The target is killer cell lectin-like receptor subfamily F member 1, from Neognathae.

Target sequence: PVGCKLCPQDWQLHGGRCYWLSKESGNWTRGRKSCKDQGSELVVLKNETEMENVESVTGRISQSVWVGLRSRQKEWTWVDDTPYDPHRFGVLQEPDKGFCGTLKGKSLEVDGCDSDHKWVCQKAPFQLSSPTVGKLG

Starting nanobody, numbered sequentially along the chain: QVQLVESGGGLVQPGGSLRLSCVDSRSISSVKYMNWYRQAPGKERELVAALLRTGYLYYADSVKGRFTISRDNAKNTVYLQMRDLKPEDTAVYYCNLRNVVSFVLGPWGQGTQVTVSS

Backbone model:
């Protein structure tokens, strides 16, 4: 078979990325540290497909989850240092260092960064080389 | 379904002015996000201006200083005052009233055409 993509135990593979919903709640900084300690990052949402992938992971909970969005230099900025794009997704609220991004279903919102939420981490899957189909002996 | 009606578009010479209106059957006083988008032929729809219930304002760089978004809660109307119009402002303009932010921005009304040419 063509190359295998694997996620760690308890992580879910969607759209070529591994996602993990935390079992505990905490503030945004704790959530980001939790992701970093697992060799990952808080989720970044670039388009509708990525939002849907995260929704698949969180679809059983009705509460908001932290995502990797916060204010830097009076702009909403994802944790990968790319700016939030209001042209495609709309204006959230005035950027404020005390507020961090959350997702509930397909609704992107912000909340005080010290609020208590579960969080979603993302990382690249492990990519295993596999023998070319028809060449296994 | 939200029933939005945009109006006020038309043909105008460069340097001219128009005021677009967006009327919604529901009260706009409870709406958190009031937006104007525009779409030129063959281009993606782009955000032009936003007014949040908190009073926060956003304008795309291409329209800053020329366009003003405002609202009149008594008339359930959101306005886009356009001044010093340029040919590149030619587009269909759409109003968008929301209480959440989502990567799916619809539903959209029919919009109102603005054409800027001599």
């Amino acid at each position: 078979p063509v190359g295998c993509k694997l996620c760690p135990q308890d992580w879910q593979l969607h759209g070529g990325r591994c996602y993990w919903l935390s079992k505990e709640s905490g503030n945004w900084t704790r959530g980001r540290k939790s992701c970093k300690d697992q060799g990952s990052e808080l989720v970044v949402l670039k388009n509708e497909t990525e939002m849907e992938n995260v929704e698949s992971v969180t679809g059983r909970i009705s509460q908001s989850v932290w995502v990797g969005l916060r204010s830097r230099q009076k702009e909403w900025t994802w944790v990968d240092d790319t700016p939030y794009d209001p042209h495609r997704f709309g204006v959230l609220q005035e950027p404020d260092k005390g507020f961090c991004g959350t997702l509930k279903g397909k609704s992107l919102e912000v909340d005080g960064c010290d609020s208590d939420h579960k969080w979603v981490c993302q990382k690249a899957p492990f990519q295993l080389s596999s023998p070319t189909v028809g060449k296994l002996g | 379904q939200v029933q939005l009606v945009e109006s006020g578009g038309g043909l105008v010479q460069p340097g001219g002015s128009l005021r677009l209106s967006c009327v919604d059957s529901r009260s706009i006083s409870s709406v958190k996000y009031m937006n104007w988008y525009r779409q030129a032929p063959g281009k993606e729809r782009e955000l032009v201006a936003a007014l949040l219930r908190t009073g926060y304002l956003y304008y795309a760089d291409s329209v800053k200083g020329r366009f003003t978004i405002s609202r009149d809660n008594a008339k359930n109307t959101v306005y886009l005052q356009m001044r010093d119009l340029k040919p590149e402002d030619t587009a269909v303009y759409y109003c968008n009233l929301r209480n959440v932010v989502s990567f799916v921005l619809g539903p959209w009304g029919q919009g109102t055409q603005v054409t800027v040419s001599s």

All structures and binding outcomes described here are computed rather than measured.

The first step, Phe103→Leu with Leu105→Tyr in the binder's CDR3, leaves its predicted hold on the target looser. Leu103 keeps the phenylalanine's contacts with target Asn47, Glu48, Met51 and Phe89 and adds Arg88, while position 105 remains peripheral. These contacts do not explain the loss, and the starting design remains the incumbent.

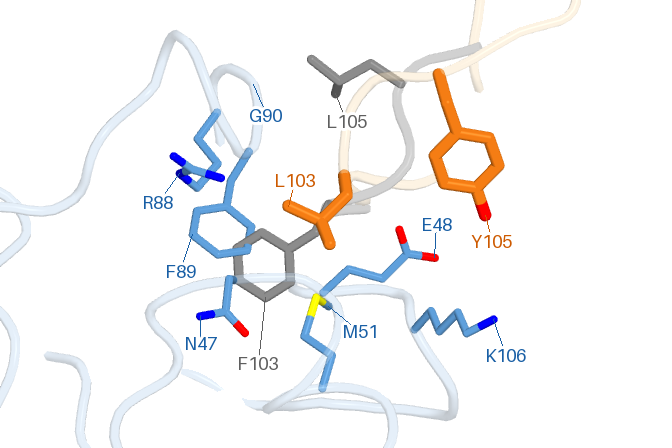
Phe103→Leu and Leu105→Tyr, with old side chains gray, new ones orange, and target residues including Glu48, Met51 and Phe89 blue. Dashes in these pictures mark polar contacts in a single prediction; a bond that most other predictions lack is treated as absent in the text.

For Val101→Pro with Ser102→Gly, the computed result is a loss of binding relative to the incumbent. Val101 rests against target Phe89, Leu92 and Leu108 and shares a backbone hydrogen bond with Leu108. Proline, which has no amide hydrogen, loses that bond and lies against Leu92 and Glu109. Gly102 trades the serine's bond to the target Lys106 backbone for a backbone bond with Phe89, apparently insufficient compensation.

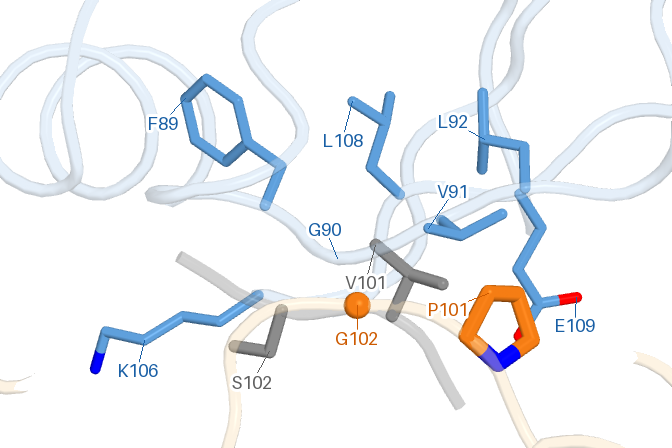
Val101→Pro and Ser102→Gly beside target Phe89, Leu92, Lys106 and Leu108.

The variant carrying Tyr56→Trp and Val101→Leu is expected to bind far less strongly. Tyr56, in CDR2, normally lies against target Val91, Gln93 and Glu94. Both replacements are larger and might crowd their sites, but the variant cannot be placed reliably, so its contacts are unknown.

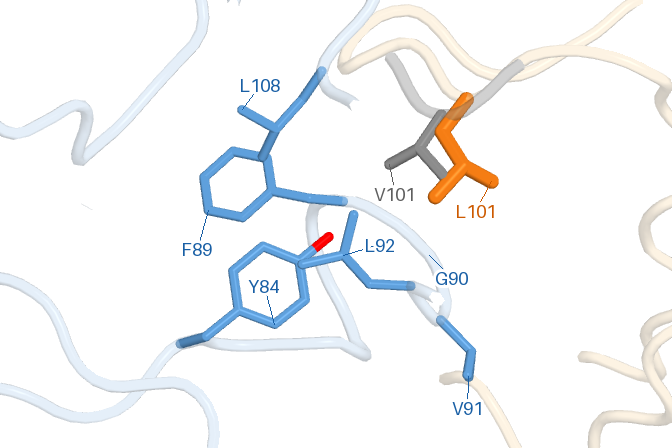
Val101→Leu among target Tyr84, Phe89, Leu92 and Leu108.

With Tyr56→Phe and Val100→Met, the nanobody is a weaker predicted binder than the incumbent. Lacking the hydroxyl, Phe56 keeps target Val91 and Glu94 but exchanges Gln93 for Pro95. Met100 only grazes target Ser107, against which valine packs. Either change could be responsible.

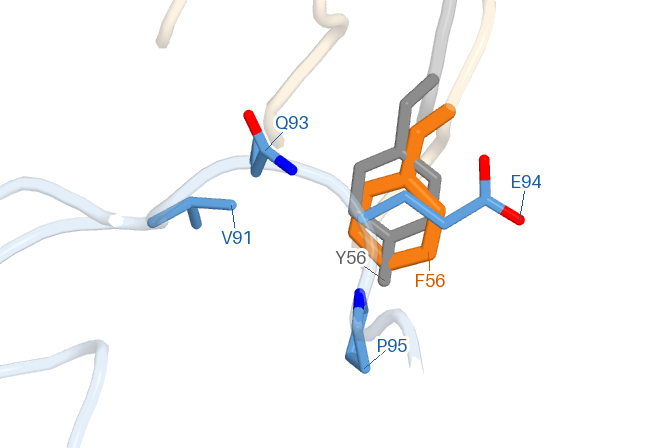
Tyr56→Phe with target Val91, Gln93, Glu94 and Pro95.

Tyr58→Ile with Leu105→Gly gives a much weaker predicted hit. In the incumbent, Tyr58 covers target Pro86 and Val91, while Leu105 merely brushes the surface. No dependable model of the new complex emerges, although a branched isoleucine plausibly covers this nonpolar patch less well than a flat ring.

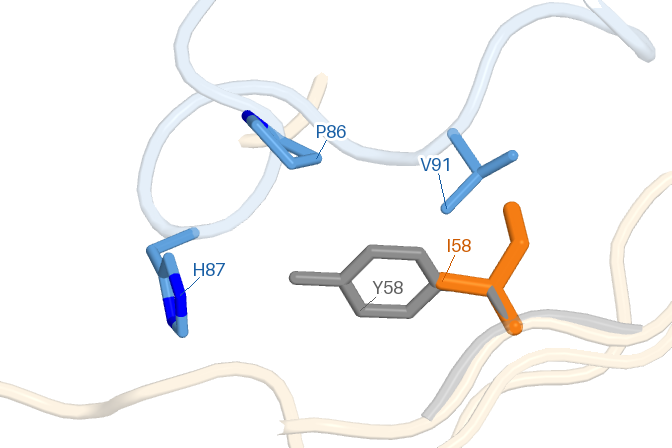
Tyr58→Ile near target Pro86, His87 and Val91, with the variant laid onto the incumbent's pose.

In silico, Tyr58→Met with Leu105→Ala should lower affinity. The binder adopts a different pose, in which Met58 meets target Asp96, Gly98 and Phe99 and Ala105 has no lasting contact. This shift suggests that the original pair helps to keep the binder over target Pro86 and Val91.

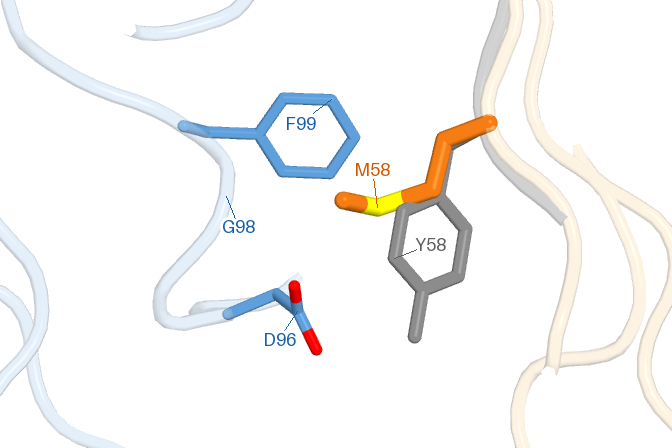
Tyr58→Met near target Asp96, Gly98 and Phe99, with the old binder laid onto the new pose.

Tyr56→Asp with Tyr58→Trp leaves the modelled grip far looser. The two tyrosines share target Val91, and replacing them leaves the binding geometry uncertain. A short, charged aspartate may be a poor neighbour for that valine and for acidic Glu94, though its effect is not isolated.

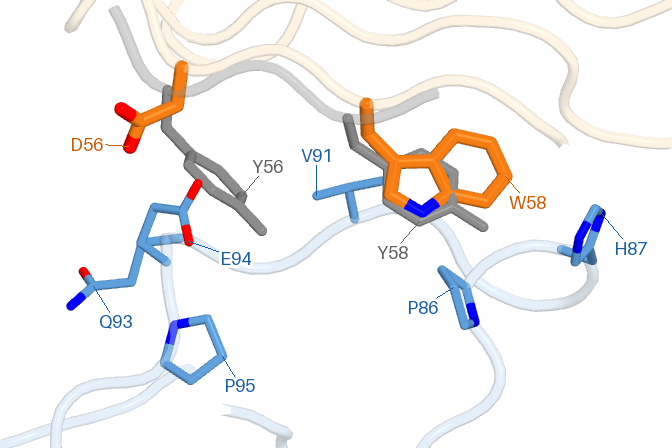
Tyr56→Asp and Tyr58→Trp with target Pro86, Val91, Gln93 and Glu94.

When binding is computed for Tyr33→Leu with Leu52→Gly, the result is a large loss. Tyr33, in CDR1, contacts target Val91 and Leu92, and Leu52 contacts Val91 and Gln93. The variant has no trustworthy placement, perhaps because shrinking both side chains removes too much of the enclosure around Val91.

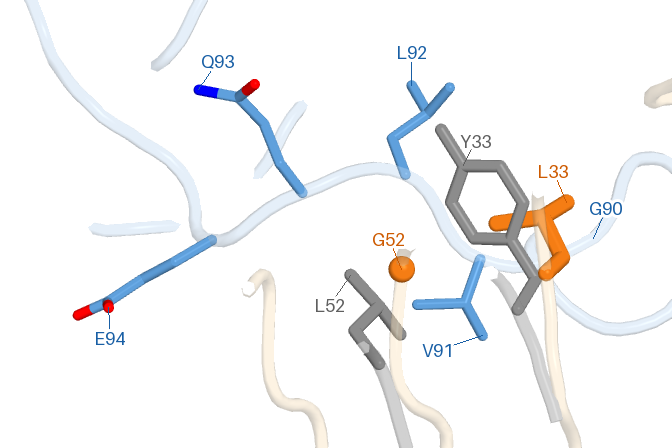
Tyr33→Leu and Leu52→Gly alongside target Val91, Leu92 and Gln93.

The Tyr58→Trp and Val101→Glu variant is predicted to bind less strongly. Trp58 still covers target Pro86 and Val91. Glu101, however, gives up the valine's hydrophobic contacts and backbone bond and only skims target Ser107, while binder Ser102 loses its bond to target Lys106. The cost of burying a carboxylate among nonpolar residues is a likely contributor.

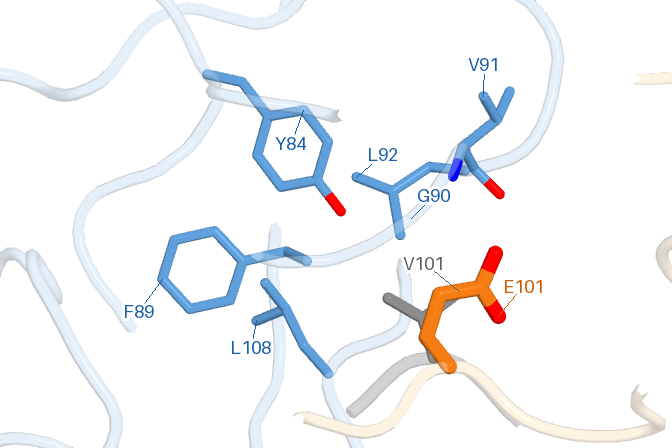
Val101→Glu with target Tyr84, Phe89, Leu92 and Leu108.

Ser30→Asp with Tyr56→Arg makes a far weaker predicted binder than the incumbent, which is still the starting design. Ser30 has no persistent target contact, so suspicion falls on losing the tyrosine ring from target Val91, Gln93 and Glu94. The new complex is too uncertain to confirm this.

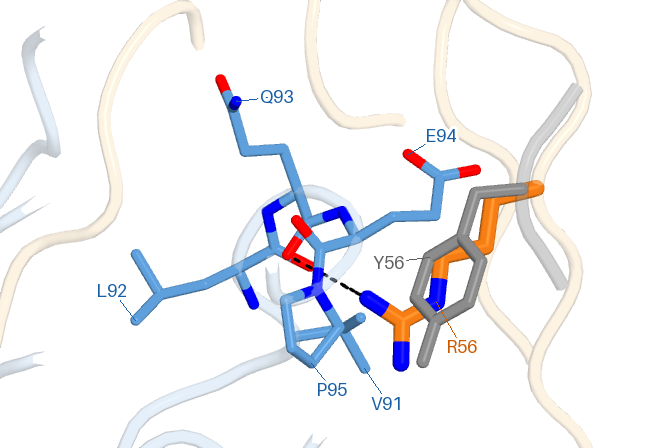
Tyr56→Arg beside target Val91, Gln93, Glu94 and Pro95.

The binder with Tyr33→Arg and Val100→Lys is a stronger predicted hit, and both mutations are carried forward. Where tyrosine offers only packing, Arg33 hydrogen-bonds to the backbone of target Val91 and Leu92, still leans on Leu92, and forms a salt bridge with Glu109. Lys100 makes only glancing contact with target Ser107 and Glu109. The guanidinium group, well suited to carbonyls and carboxylates, is the likelier source of the gain, but this step does not separate the mutations.

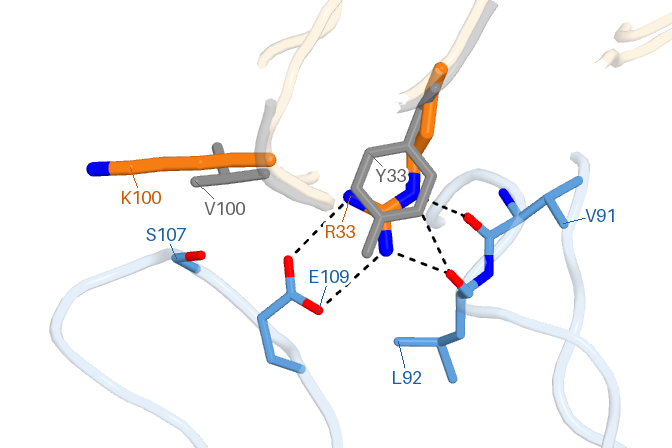
Tyr33→Arg and Val100→Lys with target Val91, Leu92, Ser107 and Glu109.

By computation, Val101→Ala with Ser102→Trp should lower affinity relative to the new incumbent. Alanine seems too small for the hydrophobic site, touching it only lightly and losing the backbone bond with target Leu108. Trp102 bonds to the backbone of target Phe89 and rests on Lys106 instead of bonding to it. Binder Arg33 also stops packing against target Leu92.

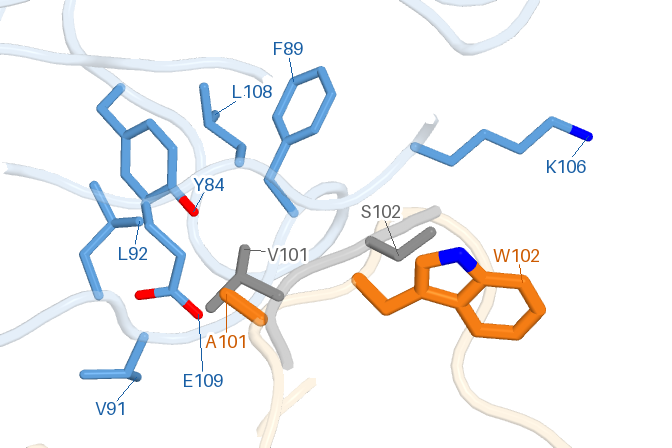
Val101→Ala and Ser102→Trp among target Phe89, Leu92, Lys106 and Leu108.

Ala50→Arg with Tyr56→Trp leaves the predicted hold much looser. Both original residues sit against target Val91, with Tyr56 also reaching Gln93, Glu94 and Pro95. An arginine may not fit where a methyl group does, but no reliable structure is available to apportion the loss.

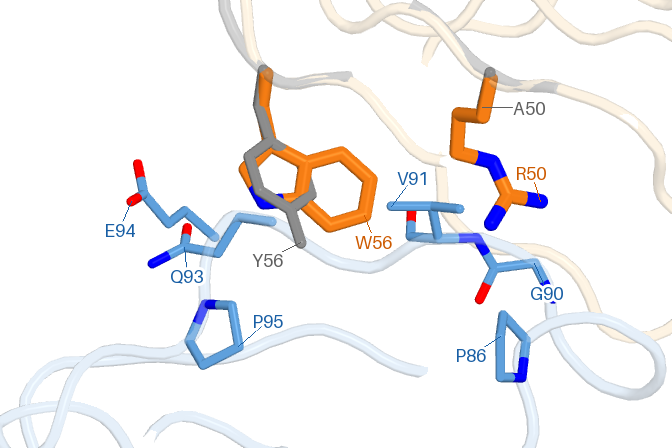
Ala50→Arg and Tyr56→Trp near target Val91, Gln93 and Glu94, with the variant laid onto the incumbent's pose.

For Lys32→Tyr with Tyr58→Met, modelled binding shows a large loss. In the incumbent, Lys32 forms a salt bridge with target Glu109, which tyrosine cannot reproduce, and Tyr58 supplies the ring over Pro86 and Val91. Both losses may matter, although the variant's orientation is unresolved.

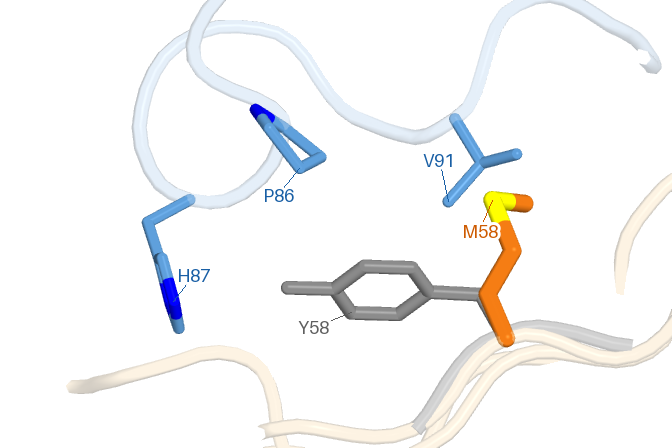
Tyr58→Met near target Pro86, His87 and Val91, with the variant superimposed on the incumbent's pose.

The variant with Arg33→Gly and Phe103→Trp is expected to bind far less strongly. Gly33 retains none of the arginine's interactions. Trp103, despite its size, keeps only target Glu48 and Met51, losing Asn47, Arg88 and Phe89. The disturbance appears to spread, since binder Val101 no longer packs against target Leu108 and binder Ser102 loses its bond to Lys106.

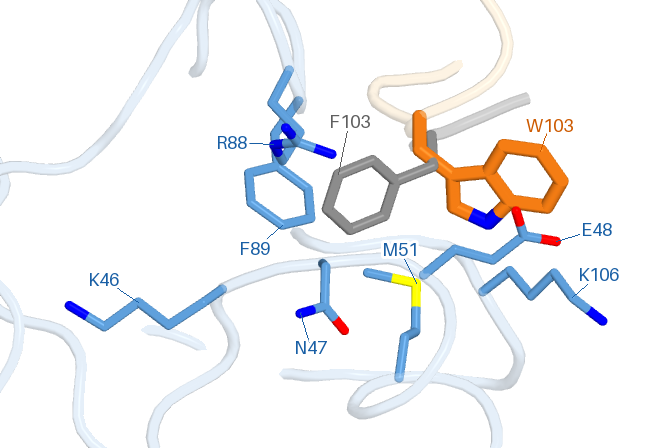
Phe103→Trp with target Asn47, Glu48, Met51, Arg88 and Phe89.

With Ser102→Thr and Phe103→Pro, the nanobody is a stronger predicted binder and becomes the incumbent. Thr102 keeps the hydrogen bond to the target Lys106 backbone and adds a backbone bond with Phe89. Pro103 relinquishes target Asn47 and Arg88 but retains Glu48, Met51 and Phe89, while binder Val101 gains contact with Gly90. Threonine and proline both restrict backbone motion, so together they may steady CDR3 in a complementary shape.

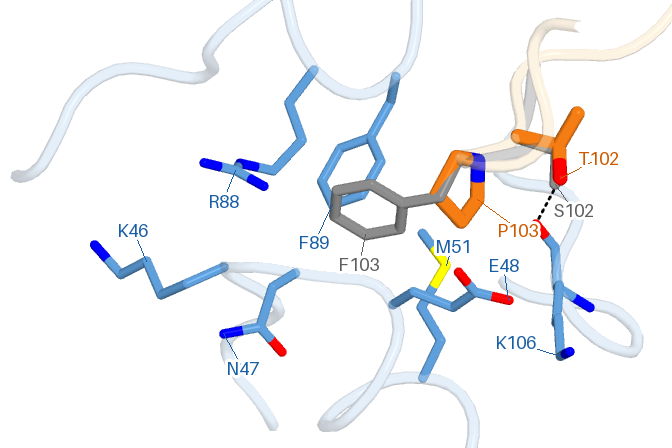
Ser102→Thr and Phe103→Pro beside target Glu48, Met51, Phe89 and Lys106.

Tyr56→Arg with Pro103→Leu yields a much weaker predicted hit. It removes both the aromatic ring beside target Val91 and the proline against Glu48, Met51 and Phe89. Poorer packing and a more flexible loop are possible causes, but the complex cannot be modelled with confidence.

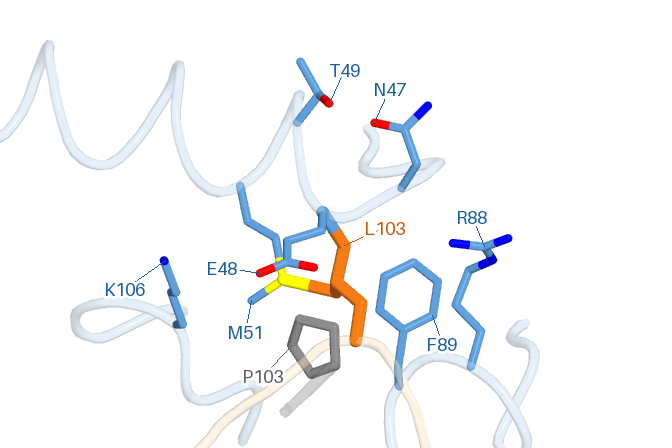
Pro103→Leu with target Asn47, Glu48, Met51 and Phe89.

In silico, Arg33→Gln with Leu52→Gln should lower affinity sharply. Gln33 touches target Val91 and bonds to its backbone, but loses the Leu92 bond and the Glu109 salt bridge. Gln52 replaces the leucine's packing against target Val91 and Gln93 with hydrogen bonds to the backbone of Val91 and Leu92. Neutral hydrogen bonds apparently cannot replace the charge pairing and nonpolar cover.

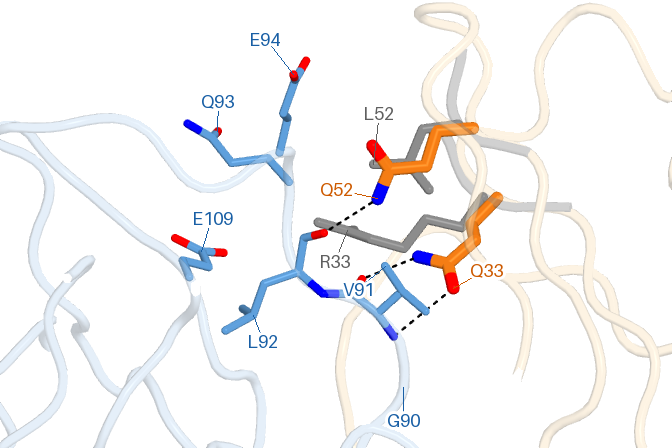
Arg33→Gln and Leu52→Gln with target Val91, Leu92, Gln93 and Glu109.

The best design overall carries Tyr33→Arg, Val100→Lys, Ser102→Thr and Phe103→Pro. It is predicted to bind better than the start, with moderate confidence in the modelled interface.

Final sequence: QVQLVESGGGLVQPGGSLRLSCVDSRSISSVKRMNWYRQAPGKERELVAALLRTGYLYYADSVKGRFTISRDNAKNTVYLQMRDLKPEDTAVYYCNLRNKVTPVLGPWGQGTQVTVSS

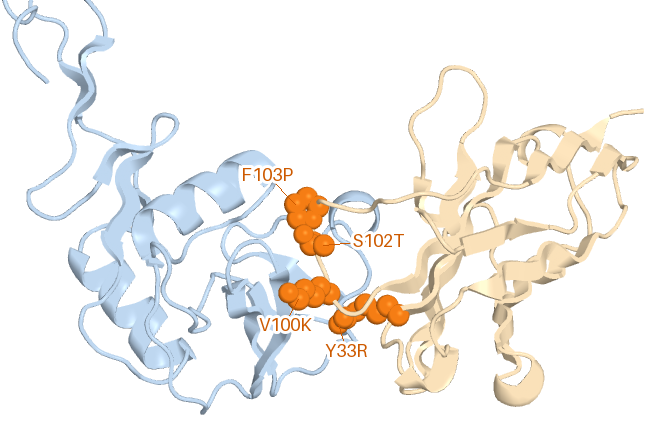
The whole final complex, with the target pale blue, the binder pale orange, and side chains that differ from the start as orange spheres.

The predictions favour a binder that surrounds target Val91 with nonpolar surface, using a small residue at 50, leucine at 52 and tyrosines at 56 and 58. Tyr58 and framework Leu47 also engage target Pro86 and His87. At binder position 33 they favour arginine, which reaches both the target's exposed backbone and Glu109. In CDR3 they favour valine at 101, fitted against target Phe89, Leu92 and Leu108 with its backbone bond intact, followed by a small hydroxyl-bearing residue and a compact, rigid one, as in Thr102 and Pro103. Lysine is accommodated at 100, beside target Ser107.

Because the mutations come in pairs, preferences at single positions remain inferences. With that reservation, the predictions argue against replacing either CDR2 tyrosine, enlarging position 50, stripping the charge from 33 or the hydrophobic side chain from 52, and changing the size, charge or backbone chemistry of Val101.